The chemical problem at this site is how to cover a largely nonpolar patch of helix, rich in leucine and alanine, while accommodating the arginines and glutamates among those residues. The target is an ArsR/SmtB family transcription factor from Actinomycetes, possibly a single domain of it, and the binder is a nanobody.

Target sequence: MLGRARAGLLEALRSPATTTELARALGVTPSAVSQHLRVLREAGLAERERSGRHVVHGITALGTSLLA

Starting nanobody: QVQLVESGGGSVQAGGSLRLSCVASGDIPRIKLLGWFRQAPGKEREGVAALITVLGKAYYADSVKGRFTVSLDNAKNTVYLQMNSLKPEDTALYYCAAKTGRIKSLFSVEDFDYWGQGTQVTVSA

Co-folded model of the target and the binder:
């Protein structure tokens, strides 16, 4: 269950996005997105970068290869 | 610290099936990758299958695709390798392995942190 949700989030991260943008796109709460993003970052599948006042999330090279 | 214990090995004739089990204990939440490897006599240890726990997705070496299936029972902290249509060339010592932290590769021996002691699979013609 949670693995499918995280795989869907990883697909969305092919386009860099903020937590709020991802929550809106996936129809879930920002808190749920943040929890999934932390797990993906800990595994090395997602990364984040500060862009001004915002944090933008993206997929890593490894994450991309696993979605093929 | 993670401990891994394999079981379920044995002898079977070609065309047969076996299911291997690997029970994990210790720091389970940190496991990001579970792998099955095998080593035949005189050969290097090779990756057979991998499961990315946080995605619930499995990946296979070309030599076993369509014949082997990985599954996970989270309640028992057990990963399984179902091996169908077994061939003599599948004869090997099979190892369960785990990676904690950031995943680097799916099938490279040097990238896995924890290993079981192995369970023997023998497939006779």
């Amino acid at each position: 269950m949670l693995g499918r949700a995280r795989a869907g989030l990883l697909e969305a991260l092919r386009s860099p996005a903020t937590t709020t943008e991802l929550a809106r796109a996936l129809g879930v709460t920002p808190s749920a997105v943040s929890q999934h993003l932390r797990v993906l970052r800990e595994a090395g599948l997602a990364e984040r970068e500060r862009s001004g006042r915002h944090v933008v999330h993206g997929i890593t090279a490894l994450g991309t290869s696993l979605l093929a | 610290q993670v401990q891994l214990v394999e079981s379920g090995g044995g002898s079977v004739q070609a065309g047969g099936s076996l299911r291997l089990s690997c029970v994990a204990s210790g720091d389970i939440p940190r496991i990001k990758l579970l792998g099955w490897f095998r080593q035949a006599p005189g050969k290097e240890r090779e990756g057979v299958a991998a499961l990315i726990t946080v995605l619930g997705k499995a990946y296979y070496a070309d030599s076993v695709k369509g014949r082997f299936t990985v599954s996970l029972d989270n309640a028992k902290n057990t990963v399984y390798l179902q091996m169908n249509s077994l061939k003599p060339e599948d004869t090997a010592l099979y190892y369960c392995a785990a990676k904690t932290g950031r995943i680097k590769s799916l099938f490279s021996v040097e990238d896995f942190d924890y290993w079981g002691q192995g369970t023997q699979v023998t497939v006779s013609a």

Every structure and outcome here is computed, with nothing measured in the lab. Residues are numbered sequentially along each chain, without an antibody numbering scheme.

In the starting model, the binder's CDR2 places L55 against target R6, A7, L10 and L45, while its V54 rests on target V39 and makes a backbone hydrogen bond to target R6. Binder I52, Y59 and L106 gather around target L66. From CDR3, R102 and I103 hydrogen bond to the target backbone at R41 and A43, and from CDR1, K32 forms a salt bridge with target E42. Each candidate is compared with the parent sequence, meaning the best design so far, and all substitutions are in the binder.

## Candidate 1: I103→V

With I103→V in CDR3, predicted affinity is lower. Valine keeps the backbone hydrogen bond to target A43 and still lies against target L62, so the contacts do not explain the loss. Having one carbon fewer may simply loosen the fit.

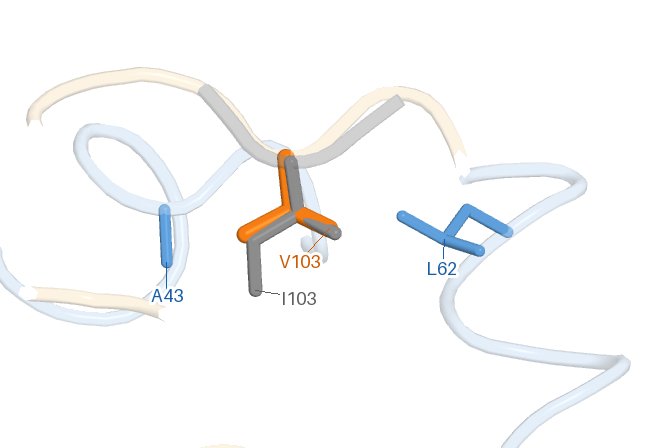
I103→V is shown with the old side chain in gray, the new one in orange, and target A43 and L62 in blue. The close-ups each come from a single predicted structure, whose polar contacts are dashed; only those that persist from model to model count as bonds in the text.

## Candidate 2: L55→F/K57→R

The CDR2 pair L55→F/K57→R comes out far behind in the prediction. In the parent sequence, L55 nestles among target R6, A7, L10 and L45, whereas K57 only grazes target L66. The candidate cannot be placed reliably on the target. A phenyl ring may be too bulky for the leucine's space, though this pair does not separate the two effects.

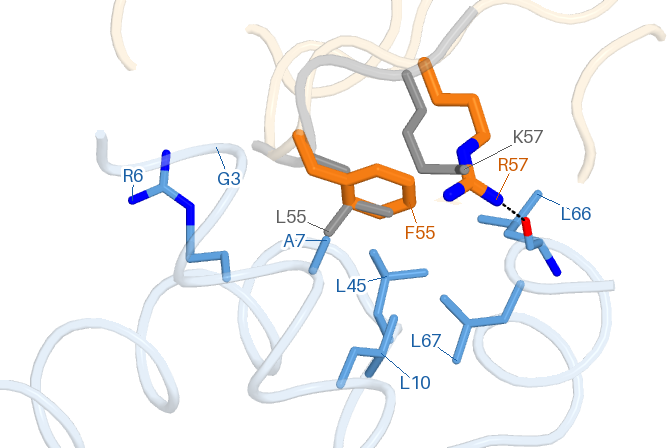
L55→F/K57→R is shown with target G3, R6, A7, L10, L45, L66 and L67.

## Candidate 3: K32→W/L55→Y

Combining K32→W with L55→Y gives a large predicted loss. Tryptophan cannot reproduce the lysine's salt bridge to target E42, and tyrosine brings a ring and a hydroxyl to a mostly nonpolar spot near target L10 and L45. No dependable binding arrangement emerges, and either substitution could be responsible.

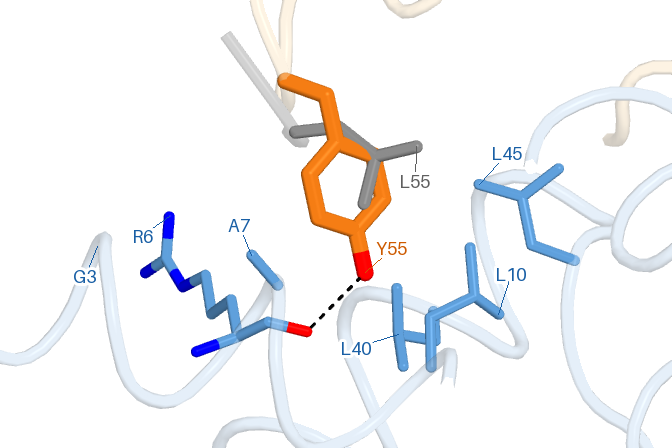
L55→Y appears among target G3, R6, A7, L10, L40 and L45.

## Candidate 4: G56→D

The modelled interaction gets stronger with G56→D in CDR2. Glycine has no consistent contact with the target, while aspartate brushes target M1 and G3. Such light contact explains little, but a negative charge may suit the start of a helix that also carries target R4 and R6. D56 joins the parent sequence.

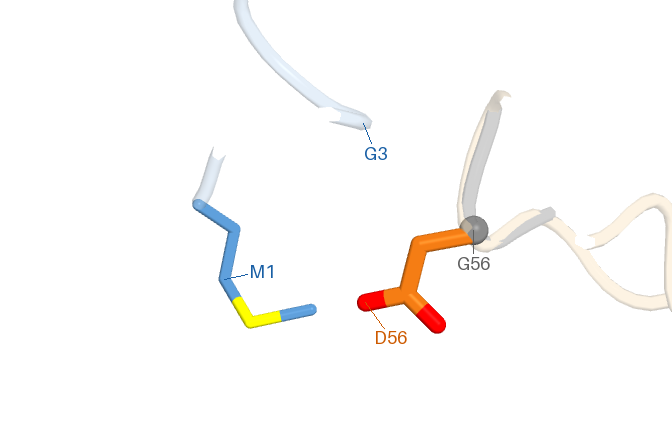
G56→D is drawn beside target M1 and G3.

## Candidate 5: L55→I/L106→R

Together, L55→I and L106→R are expected to reduce affinity. Isoleucine reaches the same target residues as leucine, and binder D56 settles against target G3. In CDR3, however, the packing of L106 against target L66 gives way to an arginine that only skims target S65 and L66. That lost nonpolar contact is a plausible cause, although isoleucine's different branching could also matter.

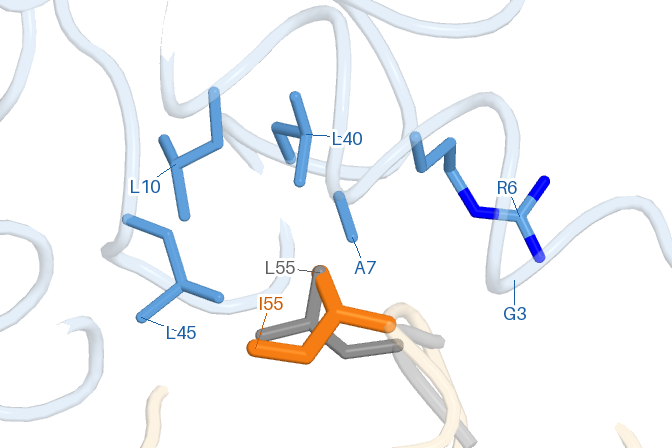
L55→I is shown with target G3, R6, A7, L10, L40 and L45.

## Candidate 6: P29→F

P29→F in CDR1 comes out behind in the prediction. Neither residue makes a lasting contact with the target, so the interface offers no direct explanation. Proline restricts the backbone, and replacing it might change how the loop sits.

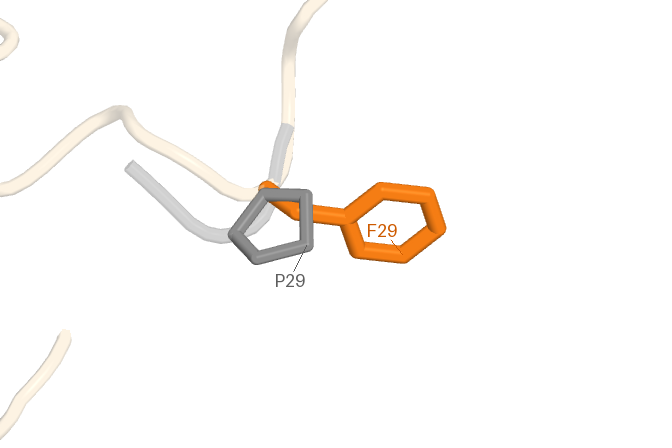
P29→F is shown with no target residue near enough to draw.

## Candidate 7: D56→G/K104→T

Predicted affinity falls with D56→G/K104→T. Returning to glycine removes the light contact with target M1 and G3, while CDR3 position 104 stays at the fringe of target L62 as either lysine or threonine. The result agrees with the earlier predicted benefit of aspartate, though threonine may contribute too. The parent sequence keeps D56.

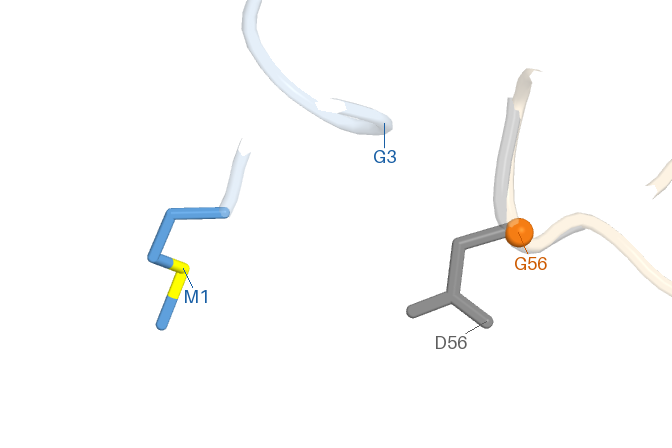
D56→G appears next to target M1 and G3.

## Candidate 8: K32→V/L55→F

The modelled interaction gets much weaker with K32→V/L55→F. Valine removes the charge that pairs with target E42, phenylalanine replaces the leucine lying against target L10 and L45, and the complex has no trustworthy geometry. Every candidate with a ring at binder position 55 has behaved this way, which suggests crowding, but each also carries a second substitution.

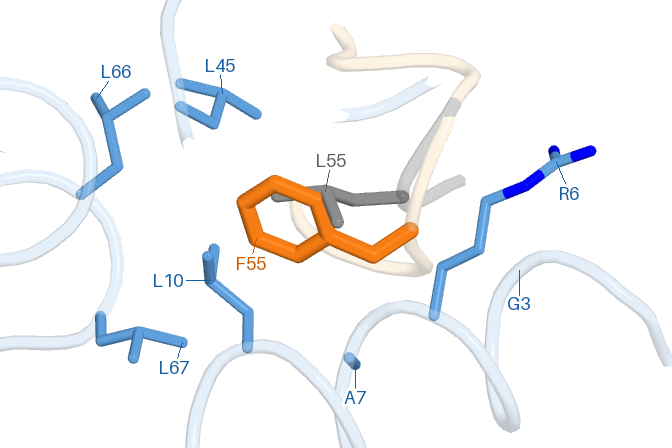
L55→F is drawn with target G3, R6, A7, L10, L45, L66 and L67.

## Candidate 9: Y59→K/L106→W

Y59→K/L106→W produces a large predicted loss. Lysine still lies against target L66, but its hydrogen bond goes to the backbone of target S65, where tyrosine's goes to that of L66. Tryptophan keeps the leucine's contact with target L66, extends to target L45 and L62, and hydrogen bonds to target S65. Meanwhile, binder K32 loses its salt bridge to target E42. The larger ring may disturb the surrounding fit, or the tyrosine may be missed. Either way, added contacts do not guarantee a better prediction.

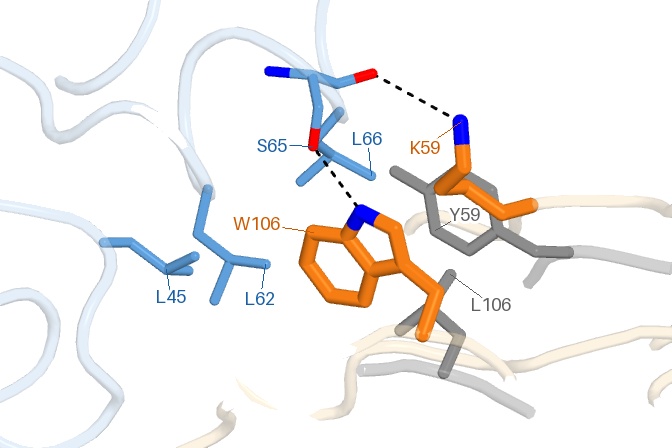
Y59→K/L106→W is shown with target L45, L62, S65 and L66.

## Candidate 10: G101→F/L106→E

The CDR3 pair G101→F/L106→E is expected to reduce affinity sharply. In the parent sequence, G101 sits just within reach of target E42 and A43, and L106 covers target L66. The candidate's placement is too uncertain to assign new contacts. A ring may not fit where glycine sits, and a carboxylate is a poor partner for leucine, so both substitutions are suspect.

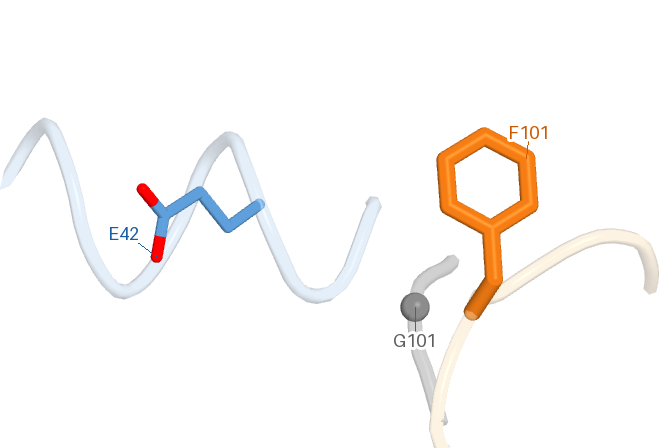
G101→F is laid onto the earlier design's pose, with target E42 drawn.

## Candidate 11: L55→V

On its own, L55→V makes predicted affinity much lower. Valine still meets target R6 and A7 but no longer packs against target L10 and L45. Because both side chains are nonpolar, the likely issue is reach: leucine extends one carbon farther from the backbone.

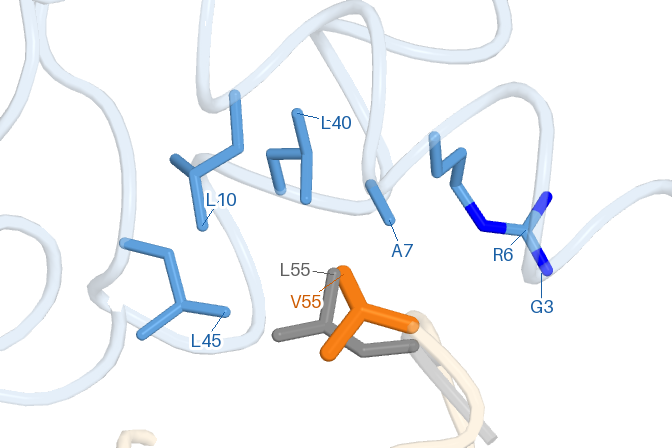
L55→V appears with target G3, R6, A7, L10, L40 and L45.

## Candidate 12: I52→V/K57→R

I52→V/K57→R in CDR2 comes out ahead in the prediction. The smaller valine stays against target L66, and arginine extends the lysine's faint contact with target L66 to target A7, E11 and L67. Their neighbors gain packing too: binder V54 with target A43, binder L55 with target L66, and binder D56 with target G3. The loop appears to seat more closely, though neither substitution can take the credit alone. Both join D56 in the parent sequence.

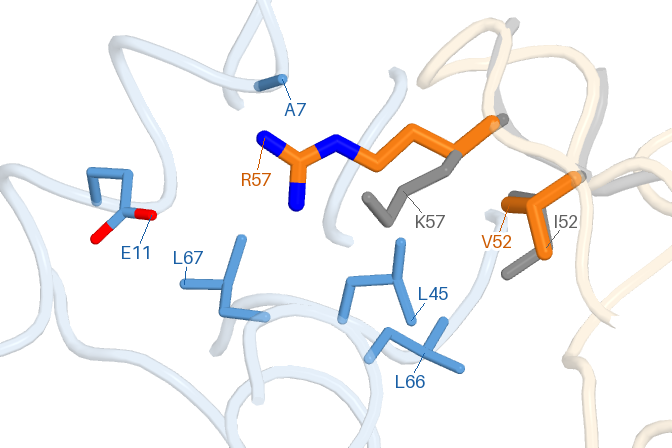
I52→V/K57→R is drawn with target A7, E11, L45, L66 and L67.

## Candidate 13: K32→T

K32→T leaves predicted affinity essentially unchanged. Threonine keeps the contact with target A43 and gives up the salt bridge to target E42. That bridge seems to add little, perhaps because pairing the charges barely repays the cost of taking water away from them. This also points toward position 55 as the larger problem in candidates 3 and 8. The parent sequence retains K32.

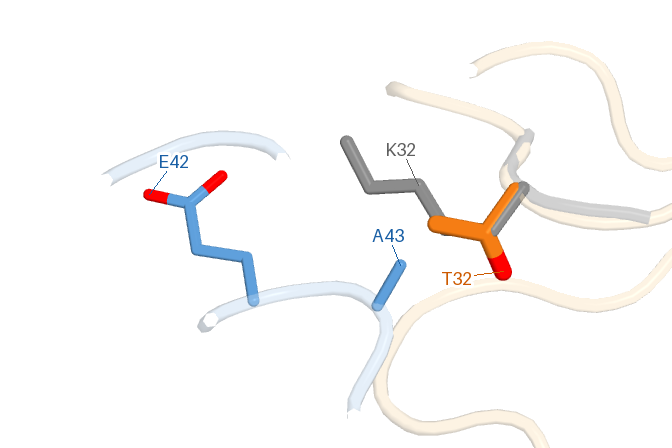
K32→T is shown beside target E42 and A43.

## Candidate 14: L55→V

In the updated parent sequence, L55→V gives a predicted loss. Valine holds on to target R6 and A7 but loses the packing with target L10, L45 and L66. Binder R57 gains a salt bridge to target E11, which may be why the penalty is milder than in candidate 11.

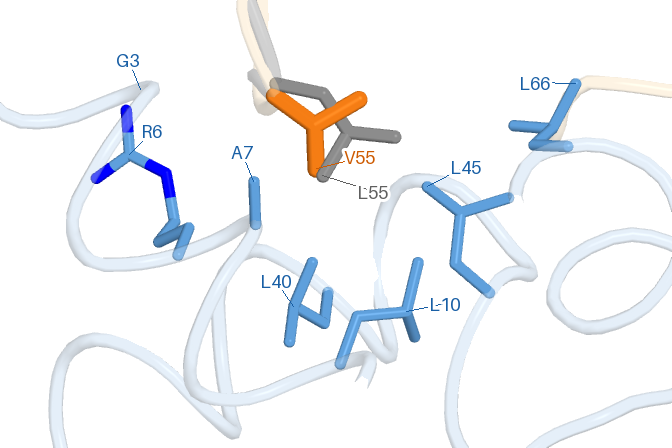
L55→V is drawn among target G3, R6, A7, L10, L40, L45 and L66.

## Candidate 15: L55→R

With L55→R, the modelled interaction becomes far weaker. Arginine forms a salt bridge with target E11, but of the leucine's packing partners it keeps only target L10. The nanobody shifts, bringing its I28 and I31 onto target L2 and its K32 against target E42. Binder V54 loses its hydrogen bond to target R6, and binder D56 loses its packing with target G3. Satisfying the new charge appears to pull CDR2 out of its seat.

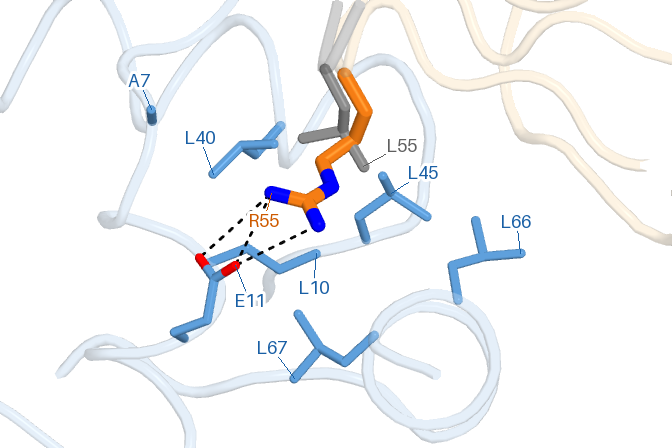
L55→R appears with target A7, L10, E11, L40, L45, L66 and L67.

## Candidate 16: R57→L

R57→L lowers predicted affinity. Arginine lightly contacts target A7, E11, L66 and L67, whereas leucine only grazes L66, and binder V54 no longer rests on target A43. A long, positive side chain may suit this edge near target E11. The comparison favors arginine over leucine, but does not show whether it beats the original lysine.

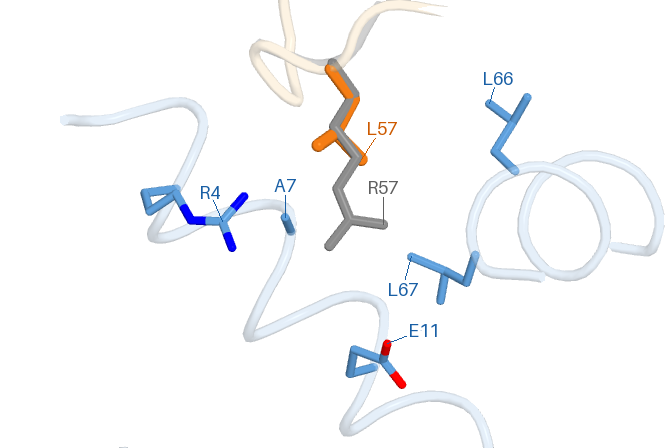
R57→L is shown with target R4, A7, E11, L66 and L67.

## Candidate 17: R57→W/I103→W

R57→W/I103→W falls far behind in the prediction. It removes the positive charge near target E11 and puts a large ring where isoleucine fits against target L62, beside its backbone hydrogen bond to target A43. The model finds no convincing placement, so crowding at either position is only a possible explanation.

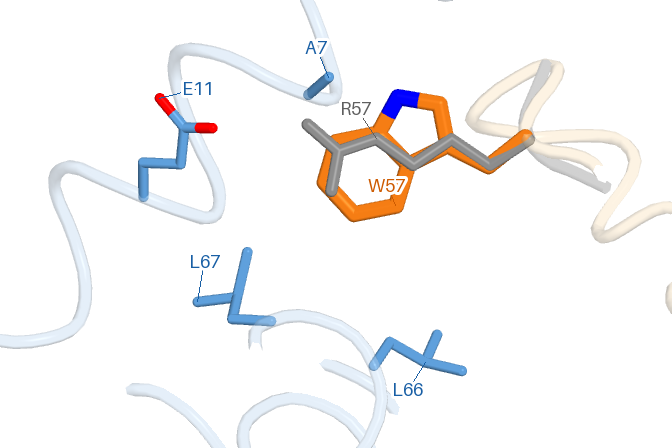
R57→W is drawn with target A7, E11, L66 and L67.

## The resulting design

The best design overall is candidate 12, which carries I52→V/G56→D/K57→R relative to the start. Its predicted affinity is much higher than that of the starting nanobody, and its interface is modelled with confidence.

Final nanobody: QVQLVESGGGSVQAGGSLRLSCVASGDIPRIKLLGWFRQAPGKEREGVAALVTVLDRAYYADSVKGRFTVSLDNAKNTVYLQMNSLKPEDTALYYCAAKTGRIKSLFSVEDFDYWGQGTQVTVSA

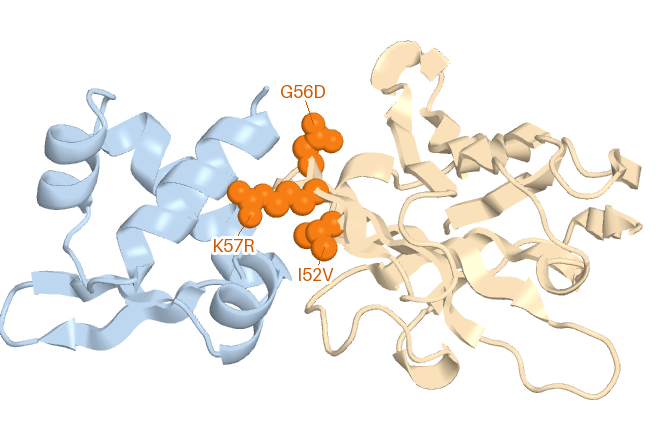
The whole final complex is shown with the target in pale blue, the binder in pale orange, and the side chains from I52→V/G56→D/K57→R as orange spheres.

## What the predictions favor

The predictions favor a nonpolar center that matches the target's shape. The clearest preference is leucine at binder position 55, long enough to reach target L10, L45 and L66. Binder V52, Y59 and L106 surround target L66, and isoleucine is preferred to valine at binder position 103, against target L62. The binder's backbone adds hydrogen bonds from V54, R102 and I103 to target R6, E42 and A43, respectively.

The predicted gains come from CDR2 positions around that center: aspartate at 56 near the target's N-terminus, and arginine at 57 near target E11 together with valine at 52. The salt bridge from binder K32 looks dispensable.

The predictions argue against shortening binder L55 or giving it a positive charge, and against P29→F and R57→L. They also disfavor rings at binder position 55 and charged or bulky replacements for binder L106, although that evidence comes only from paired substitutions.